# An antibody Fv against a Venturiales ABM domain-containing protein

Target, an ABM domain-containing protein from Venturiales: MAETEAVTLIAILSPKPGKKERVIELMKKIVDGVIANEMGALQYEMFEDINTQEICFVEKYADGAAQKLHENTAYFTESIGALVKEDLLSKDYELRFLKTTAGFHVRS

Starting Fv: VH: QVQLQQSGPELVKPGASVKISCKASGYTFNNSYINWVKQRPGQGLEWIGRIWPLYGSANYSEKFKGKATLTADKSSSTAYMHLSSLTSVDSAVYFCARPKGGWGIYGPLHYWGQGTSVTVSS VL: DILLTQSPAILSVSPGERVSLSCRASQSTDGFVHWYQQRTNGSPRPLIKYASQLLSGIPSRFSGSGSGTDFTLNINSVESEDIADYFCQQSYQAPLTFGAGTKLELK

Backbone model:
Amino acid sequence: MAETEAVTLIAILSPKPGKKERVIELMKKIVDGVIANEMGALQYEMFEDINTQEICFVEKYADGAAQKLHENTAYFTESIGALVKEDLLSKDYELRFLKTTAGFHVRS
Amino acid sequence: QVQLQQSGPELVKPGASVKISCKASGYTFNNSYINWVKQRPGQGLEWIGRIWPLYGSANYSEKFKGKATLTADKSSSTAYMHLSSLTSVDSAVYFCARPKGGWGIYGPLHYWGQGTSVTVSS
Amino acid sequence: DILLTQSPAILSVSPGERVSLSCRASQSTDGFVHWYQQRTNGSPRPLIKYASQLLSGIPSRFSGSGSGTDFTLNINSVESEDIADYFCQQSYQAPLTFGAGTKLELK
């Protein structure tokens, strides 16, 4: 994937029993930071899996530099730091990098 | 099973260059940083830098800028470190290592290669 | 750069002894400190992540503690297979840095 191409990814967090709301709280701080500061973040949405209580992100960045900037922000570091120090996940979170093959994002 | 297989030992003369390989298997190569670490005899470990294979972008310790160059070949799932202008202080064992899961720059280096010995002799 | 100072440099023990290895950071690491074991001619193996979290497959005689700048690795009852070098490492900021290590020897 070229550095100048848009980056699409999914992140999946698996909270330990009883920890989902705390995970959401910490991740909302990141969401707020992205909204306020990251013009290169074209999509940044947090979802709950209806069945599993996993927390899923759909993220899109203008390019690889924008994605790398996101990982180096203070609010990302602080919230991820809290997430790991409080031992809130049952397993390491997943990242899946995606390439659009078919379909559309928004019907216009 | 995650494995990092490094190229064999190198014996080289001062002023030469070497290129060490780190072939990855058992995971999606593009989705994890590959870190490089130097260990001289009787010395601690020194972080050289890391590369994100998906983008080919690297970060270096200031000490190793100009000495080390990190690259990745996505088609062969292999990371490389090129060391230039070798002197006796470059004689060391060099490791590649990666974190586990999605903990890019915050987690421990969970998986390690076996190490590549580089000896610079006059 | 964050300097990690380990003490003691060498620790001689008998099997069954309880030992504590110290790692002190030159500034706060926010708990992003990890511990590794390295046997002679081997690659480092992580034991403890984030100061206190034991990795899967590591014997329960190993434990970690600490916050801020002071961190400790404990081995509750040393076994002969534990003879190795032990390193702490911080991942709070680049460059990643390691302590010089503690060499655990058999008396």
């Amino acid at each position: 994937m070229a550095e100048t191409e848009a980056v699409t990814l999914i992140a999946i967090l698996s909270p330990k029993p009883g920890k989902k709301e705390r995970v959401i709280e910490l991740m909302k701080k990141i969401v707020d930071g992205v909204i306020a500061n990251e013009m290169g973040a074209l999509q940044y949405e947090m979802f709950e899996d209806i069945n599993t209580q996993e927390i899923c992100f759909v993220e899109k960045y203008a390019d690889g530099a924008a994605q790398k900037l996101h990982e180096n922000t203070a609010y990302f570091t602080e919230s991820i730091g809290a997430l790991v120090k409080e031992d809130l996940l049952s397993k390491d979170y997943e990242l899946r990098f995606l390439k659009t093959t078919a379909g559309f994002h928004v019907r216009s | 099973q995650v494995q990092l297989q490094q190229s064999g030992p190198e014996l080289v003369k001062p002023g030469a260059s070497v290129k060490i390989s780190c072939k990855a298997s058992g995971y999606t190569f593009n989705n994890s940083y590959i870190n490089w670490v130097k260990q001289r005899p009787g010395q601690g470990l020194e972080w050289i830098g890391r590369i994100w294979p998906l983008y080919g972008s690297a970060n270096y310790s200031e000490k190793f800028k100009g000495k080390a160059t990190l690259t990745a070949d996505k088609s062969s799932s292999t990371a490389y470190m090129h060391l230039s202008s070798l002197t006796s202080v470059d004689s060391a064992v060099y490791f590649c290592a990666r974190p586990k899961g999605g903990w890019g720059i915050y987690g421990p280096l969970h998986y390690w290669g076996q190490g590549t010995s580089v000896t610079v002799s006059s | 750069d964050i300097l990690l100072t380990q003490s003691p440099a060498i620790l001689s023990v008998s099997p069954g002894e309880r030992v504590s290895l110290s790692c002190r950071a030159s500034q706060s690491t926010d708990g992003f400190v990890h511990w590794y074991q390295q046997r002679t001619n081997g690659s480092p193996r992580p034991l403890i992540k984030y100061a206190s979290q034991l990795l899967s497959g590591i014997p329960s005689r190993f434990s970690g503690s600490g916050s801020g700048t002071d961190f400790t690795l404990n081995i509750n009852s040393v076994e002969s297979e534990d003879i190795a070098d032990y390193f702490c490492q911080q991942s709070y900021q680049a460059p990643l840095t390691f302590g010089a290590g503690t060499k655990l020897e058999l008396k």

Binder residues are marked HC (heavy chain) or LC (light chain), and unmarked residues belong to the target. Numbering is sequential along each chain. All structures and changes in binding described here are computed predictions, not laboratory measurements.

## The site

The starting Fv spans helices, strands and loops of the target. HC Asn31, HC Trp52 and HC Leu54 gather around the strand residue Phe97, with HC Tyr55 against Val7 and Gly64. From CDR-H3, HC Trp103 rests on Ile80, Leu83 and Tyr93, and HC Tyr106 on Phe76, Thr77 and Ile80. The LC covers Gly81, Val84 and Asp87 and forms a salt bridge with Lys85.

Each design is made from the current lead, initially this Fv, and compared with it.

## CDR-H3 and the surrounding loops

HC L54E+Y55L with LC D30S+F32L comes out behind in the prediction. The original residues touch Met1, Val7, Gly64, Gly81 and Phe97, and LC Asp30 pairs with Lys85. Removing two rings and that charge pair may be the cost, but the new complex is too uncertain to show it.

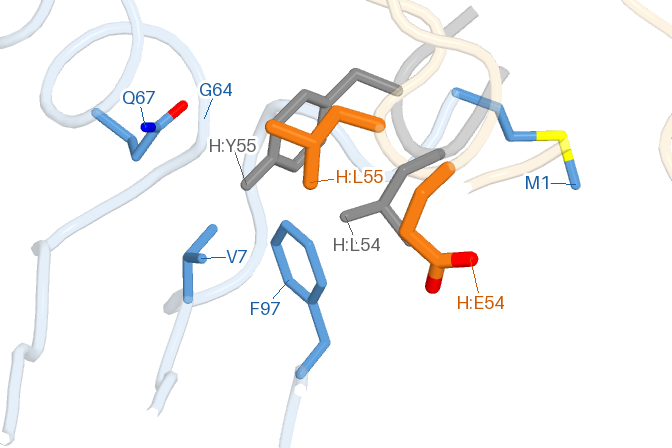
HC Y55L+L54E near target Met1, Val7, Gly64 and Phe97, with old side chains gray, new ones orange and target residues blue. Each close-up shows one of several predicted models, with close polar atoms joined by dashes; some don't hold up in repeat predictions, and the text doesn't count them.

HC K100S+G102H is predicted to boost binding greatly and becomes the current lead. HC Gly102 offers only a backbone hydrogen bond to Tyr93. Histidine keeps it, adds one to Glu71 and lies against Glu71, Tyr93 and Leu95. A ring that also donates hydrogen bonds plausibly suits this partly acidic, partly hydrophobic patch, though the two replacements are not tested apart. HC position 100 only grazes Asp92 before and after. Elsewhere, HC Tyr55 gains a hydrogen bond to Gln67, while HC Tyr106 loses one to Thr77.

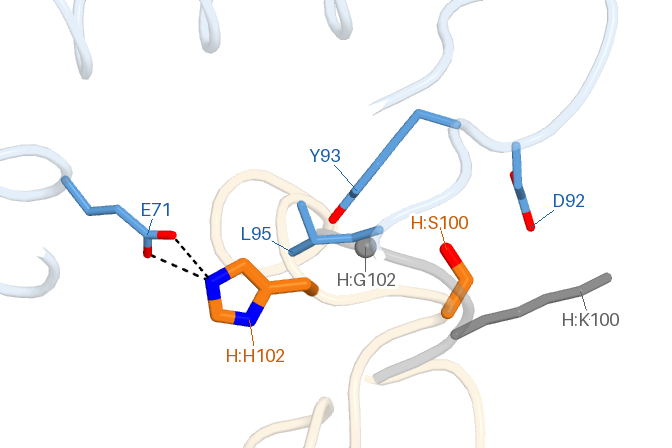
HC G102H+K100S with target Glu71, Asp92, Tyr93 and Leu95.

Combining HC N31S with LC F32K gives a large predicted loss. The serine no longer reaches Phe97, and the lysine exchanges the ring's contacts with Gly81 and Lys85 for a hydrogen bond to the Ser90 backbone. The Fv sits differently, suggesting that one or both original residues help orient it.

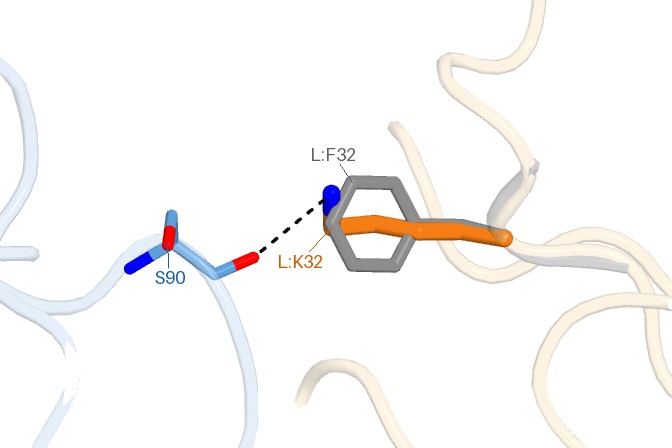
LC F32K beside target Ser90, with the old binder laid onto the new pose.

HC L54R+H102F+W103F+Y106R is expected to hurt. HC Phe102 still meets Tyr93 and Leu95 but cannot hydrogen-bond to Glu71. The smaller ring at HC 103 keeps Ile80 and Tyr93 while losing Leu13, Phe76 and Leu83. HC Arg106 merely brushes Thr77, and HC Arg54 retains Phe97 but not Met1. A poorer fit across CDR-H3 is a likely explanation.

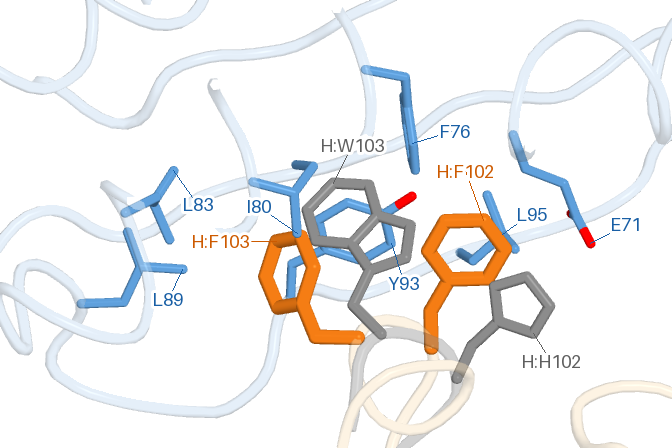
HC W103F+H102F among target Glu71, Phe76, Ile80, Leu83, Tyr93 and Leu95.

With HC H102F+W103D, the design falls far behind in the prediction, and no reliable pose emerges. In the current lead, these positions supply a hydrogen bond to Glu71 and broad hydrophobic contact around Phe76, Ile80 and Tyr93. Phenylalanine lacks the donor, and aspartate would probably be costly to bury there.

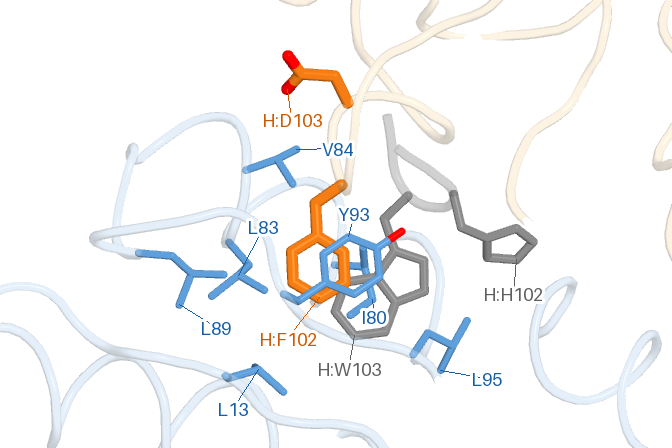
HC H102F+W103D laid onto the earlier pose, near target Ile80, Leu83, Tyr93 and Leu95.

## Around target Lys68 and Val84

HC S57P with LC Y50D is predicted to diminish binding sharply. HC Ser57 hydrogen-bonds to Lys68, and LC Tyr50 lies over Val84 and Lys85. Proline removes the serine hydroxyl and restricts the loop, while aspartate substitutes a charge for a broad ring. Either could matter, but the Fv cannot be placed with confidence.

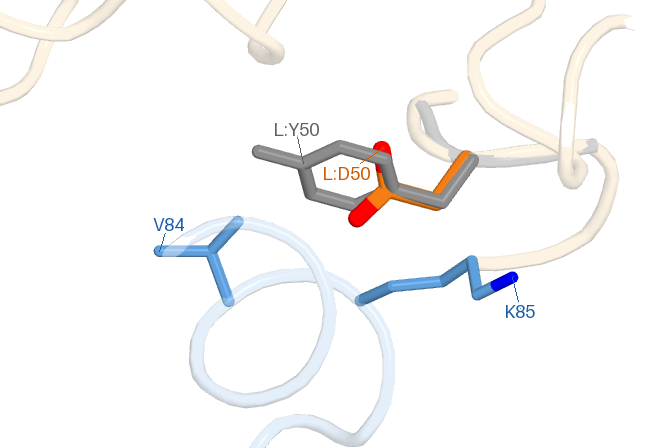
LC Y50D laid onto the earlier pose, beside target Val84 and Lys85.

HC S57D+I105L comes out ahead in the prediction, and both replacements carry forward. At HC 57, the hydrogen bond to Lys68 becomes a salt bridge, whereas HC 105 has no stable contact in either form. Charge pairing is the likelier cause, although CDR-H3 also adjusts. HC Ser100 gains a hydrogen bond to Asp92, HC His102 loses its backbone bond to Tyr93, and some packing with Leu13 and Ile80 goes.

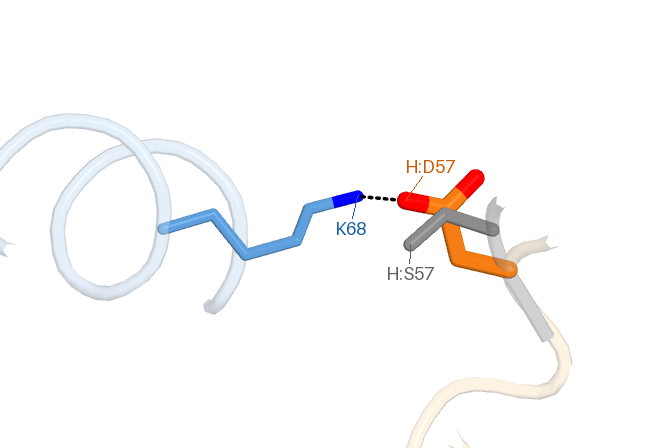
HC S57D beside target Lys68.

HC L54R+G56D+A58T+G107L is expected to help and becomes the current lead. HC Leu107 reaches Val84, which glycine does not, and HC Trp103 now touches that valine too. HC Arg54 keeps Phe97 and drops Met1, while HC 56 and HC 58 still make no lasting contact. Better hydrophobic cover of Val84 may outweigh the hydrogen bonds lost to Asp92 and the Val84 backbone, but the credit belongs to the four replacements together.

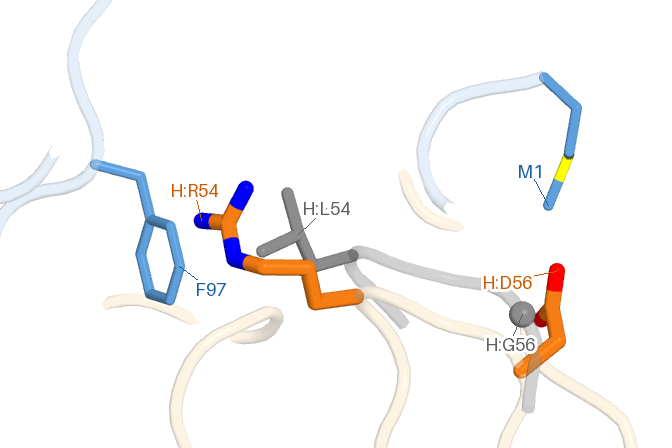
HC L54R+G56D with target Met1 and Phe97.

## The helical face around target Ile80

A large predicted loss follows from HC W103F+L107Y with LC D30Q+F32H. HC Phe103 touches Glu71, Phe76 and Tyr93 but leaves Ile80 and Val84, although HC Tyr107 stays on Val84. LC Gln30 keeps the backbone hydrogen bond to Lys85 without the salt bridge, and LC His32 retains only Gly81. The hold on this helix appears to loosen in several places at once.

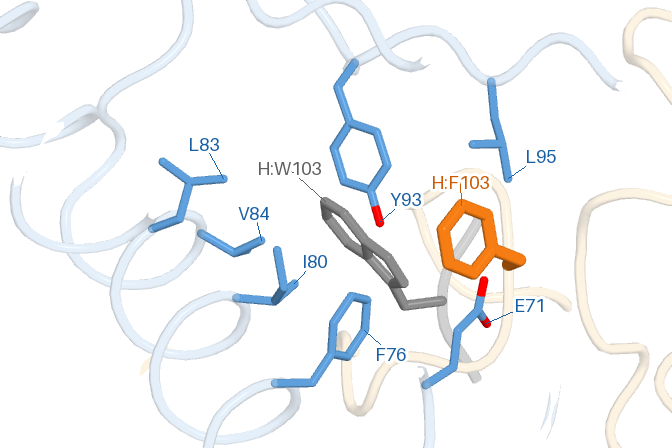
HC W103F among target Glu71, Phe76, Ile80, Val84 and Tyr93.

HC W103A+Y106K is predicted to diminish binding. Where tryptophan spans Phe76, Ile80, Val84 and Tyr93, alanine just skims Ile80 and Tyr93. The lysine keeps Gly81 but gives up Thr77 and Ile80. HC His102 recovers its backbone bond to Tyr93, apparently too little to make up for two large rings.

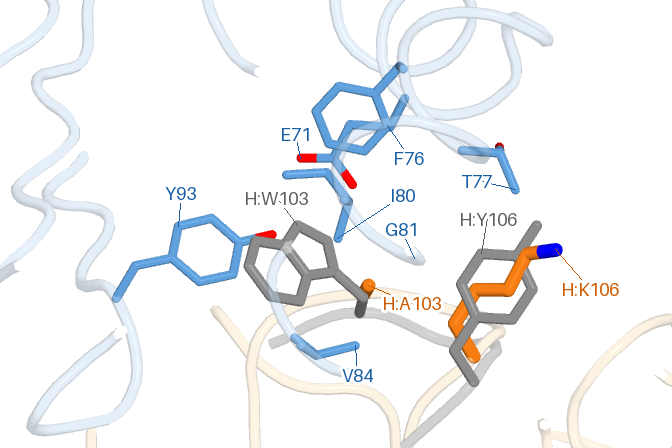
HC W103A+Y106K with target Phe76, Thr77, Ile80, Gly81, Val84 and Tyr93.

## From target Gln67 and Phe97 across to Thr77

The prediction puts HC Y55F+Y106L behind the current lead. Without its hydroxyl, HC 55 loses the hydrogen bond to Gln67, leaves Glu3 and Lys68, and rests on Val7 and Gly64. HC Leu106 holds Ile80 but not Thr77 or Gly81. HC Trp103 gains contacts while HC Leu107 slips off Val84. Hydrophobic character alone seems insufficient at one or both tyrosine positions.

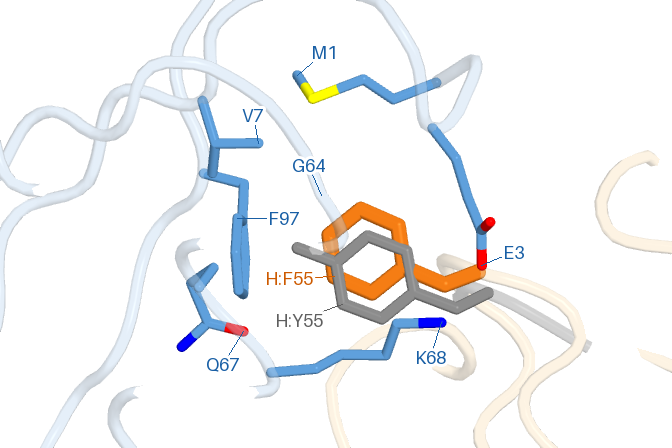
HC Y55F near target Glu3, Val7, Gly64, Gln67 and Lys68.

HC R54W with LC Y50T gives a predicted loss. The tryptophan touches Met1 as well as Phe97, but the short threonine hardly reaches Val84 and loses Lys85. Other contacts rearrange: HC Leu105 meets Thr77 and Ile80, LC Lys49 pairs with Asp87, and HC Trp103 leaves Val84. Uncovering Val84 may cost more than the new contacts return.

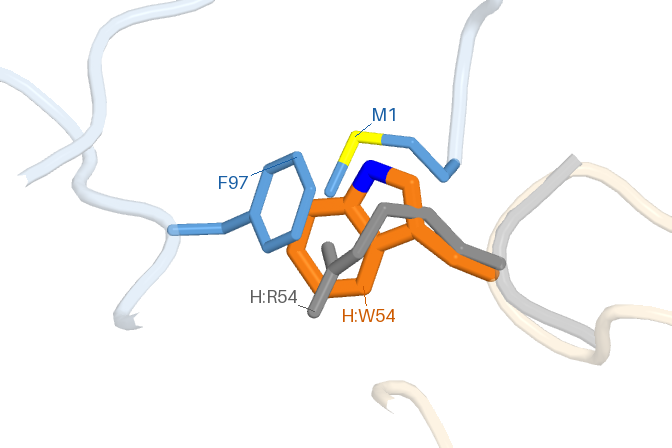
HC R54W beside target Met1 and Phe97.

HC Y55N+L107P is expected to hurt badly. Neither new residue stays in contact, so the tyrosine's network around Gln67 and the leucine's contact with Val84 both disappear. The pose shifts, and HC Tyr106 comes away from Thr77 and Gly81. Shorter reach at both positions, perhaps with proline reshaping CDR-H3, could explain this.

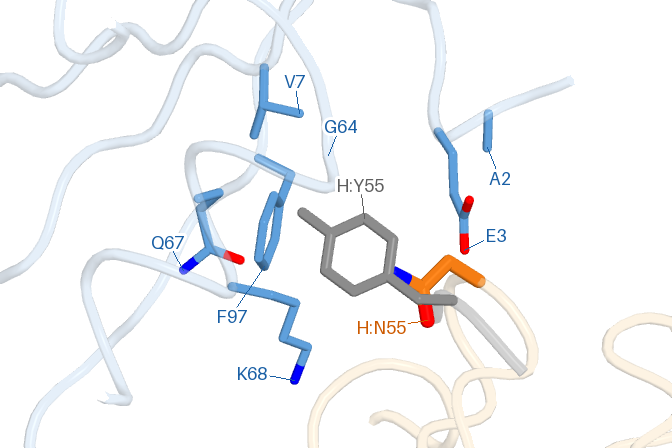
HC Y55N near target Glu3, Gly64, Gln67 and Lys68.

HC N31L+R54Y+Y55M+Y106K comes out far behind in the prediction. HC Leu31 and HC Tyr54 both maintain contact with Phe97, but the asparagine's hydrogen bond to the Leu95 backbone is gone. HC Met55 touches Met1 and Gly64 without bonding to Gln67, and HC Lys106 loses Ile80. Packing around Lys68 and Glu71 also thins, so lost polar and nonpolar contacts probably both contribute.

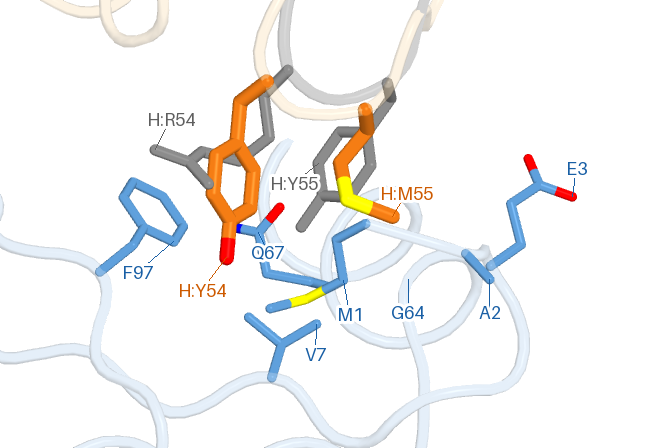
HC Y55M+R54Y with target Met1, Glu3, Gly64, Gln67 and Phe97.

For HC D57N+Y106G, the predicted loss is large. Neutral asparagine cannot reproduce the salt bridge to Lys68, and glycine has no side chain to lay over Thr77, Ile80 and Gly81. This reasoning rests on the old contacts, since the design yields no dependable pose.

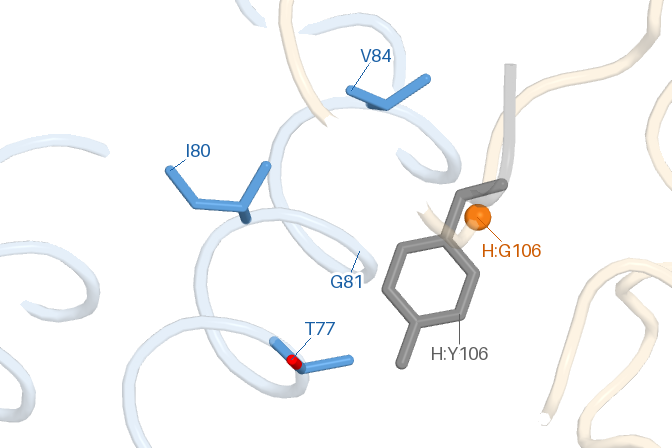
HC Y106G laid onto the earlier pose, beside target Thr77, Ile80, Gly81 and Val84.

## The whole interface

The best design overall combines HC K100S+G102H, HC S57D+I105L and HC L54R+G56D+A58T+G107L with the original LC. It comes out far ahead of the start in the prediction, and its interface is modelled with confidence.

Its sequence: VH: QVQLQQSGPELVKPGASVKISCKASGYTFNNSYINWVKQRPGQGLEWIGRIWPRYDDTNYSEKFKGKATLTADKSSSTAYMHLSSLTSVDSAVYFCARPSGHWGLYLPLHYWGQGTSVTVSS VL: DILLTQSPAILSVSPGERVSLSCRASQSTDGFVHWYQQRTNGSPRPLIKYASQLLSGIPSRFSGSGSGTDFTLNINSVESEDIADYFCQQSYQAPLTFGAGTKLELK

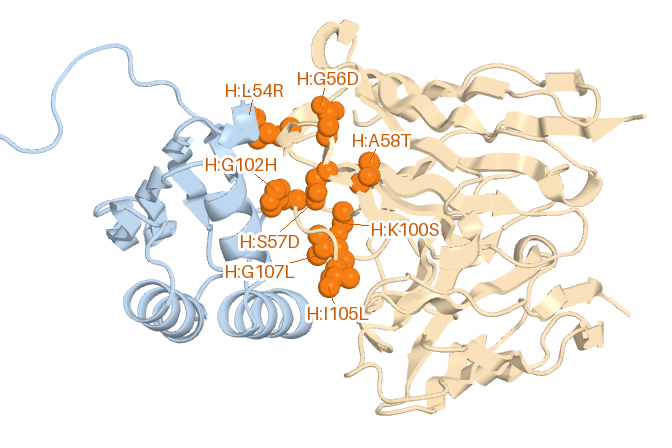
The whole final complex, with the target pale blue, the binder pale orange and side chains that differ from the start as orange spheres.

The predictions favor a CDR-H3 that covers the hydrophobic surface around Phe76, Ile80, Val84 and Tyr93, using tryptophan at HC 103, tyrosine at HC 106 and leucine at HC 107. Beside these, histidine at HC 102 offers a ring for Tyr93 and Leu95 and a hydrogen bond for Glu71.

Around that core, they favor aspartates at HC 57 and LC 30, facing Lys68 and Lys85. Tyrosine at HC 55 bonds to Gln67, asparagine at HC 31 bonds to the Leu95 backbone, and aromatic rings at LC 32 and LC 50 cover Gly81, Val84 and Lys85. HC 54 reaches Phe97 with several different side chains, so its preference is less clear.

Every design changes several positions, so these individual preferences are inferences. Taken together, the predictions argue against shrinking the aromatic side chains or exchanging them for charges, neutralizing the two aspartates, removing the hydrogen-bonding groups at HC 55 and HC 102, and putting proline at HC 57 or HC 107.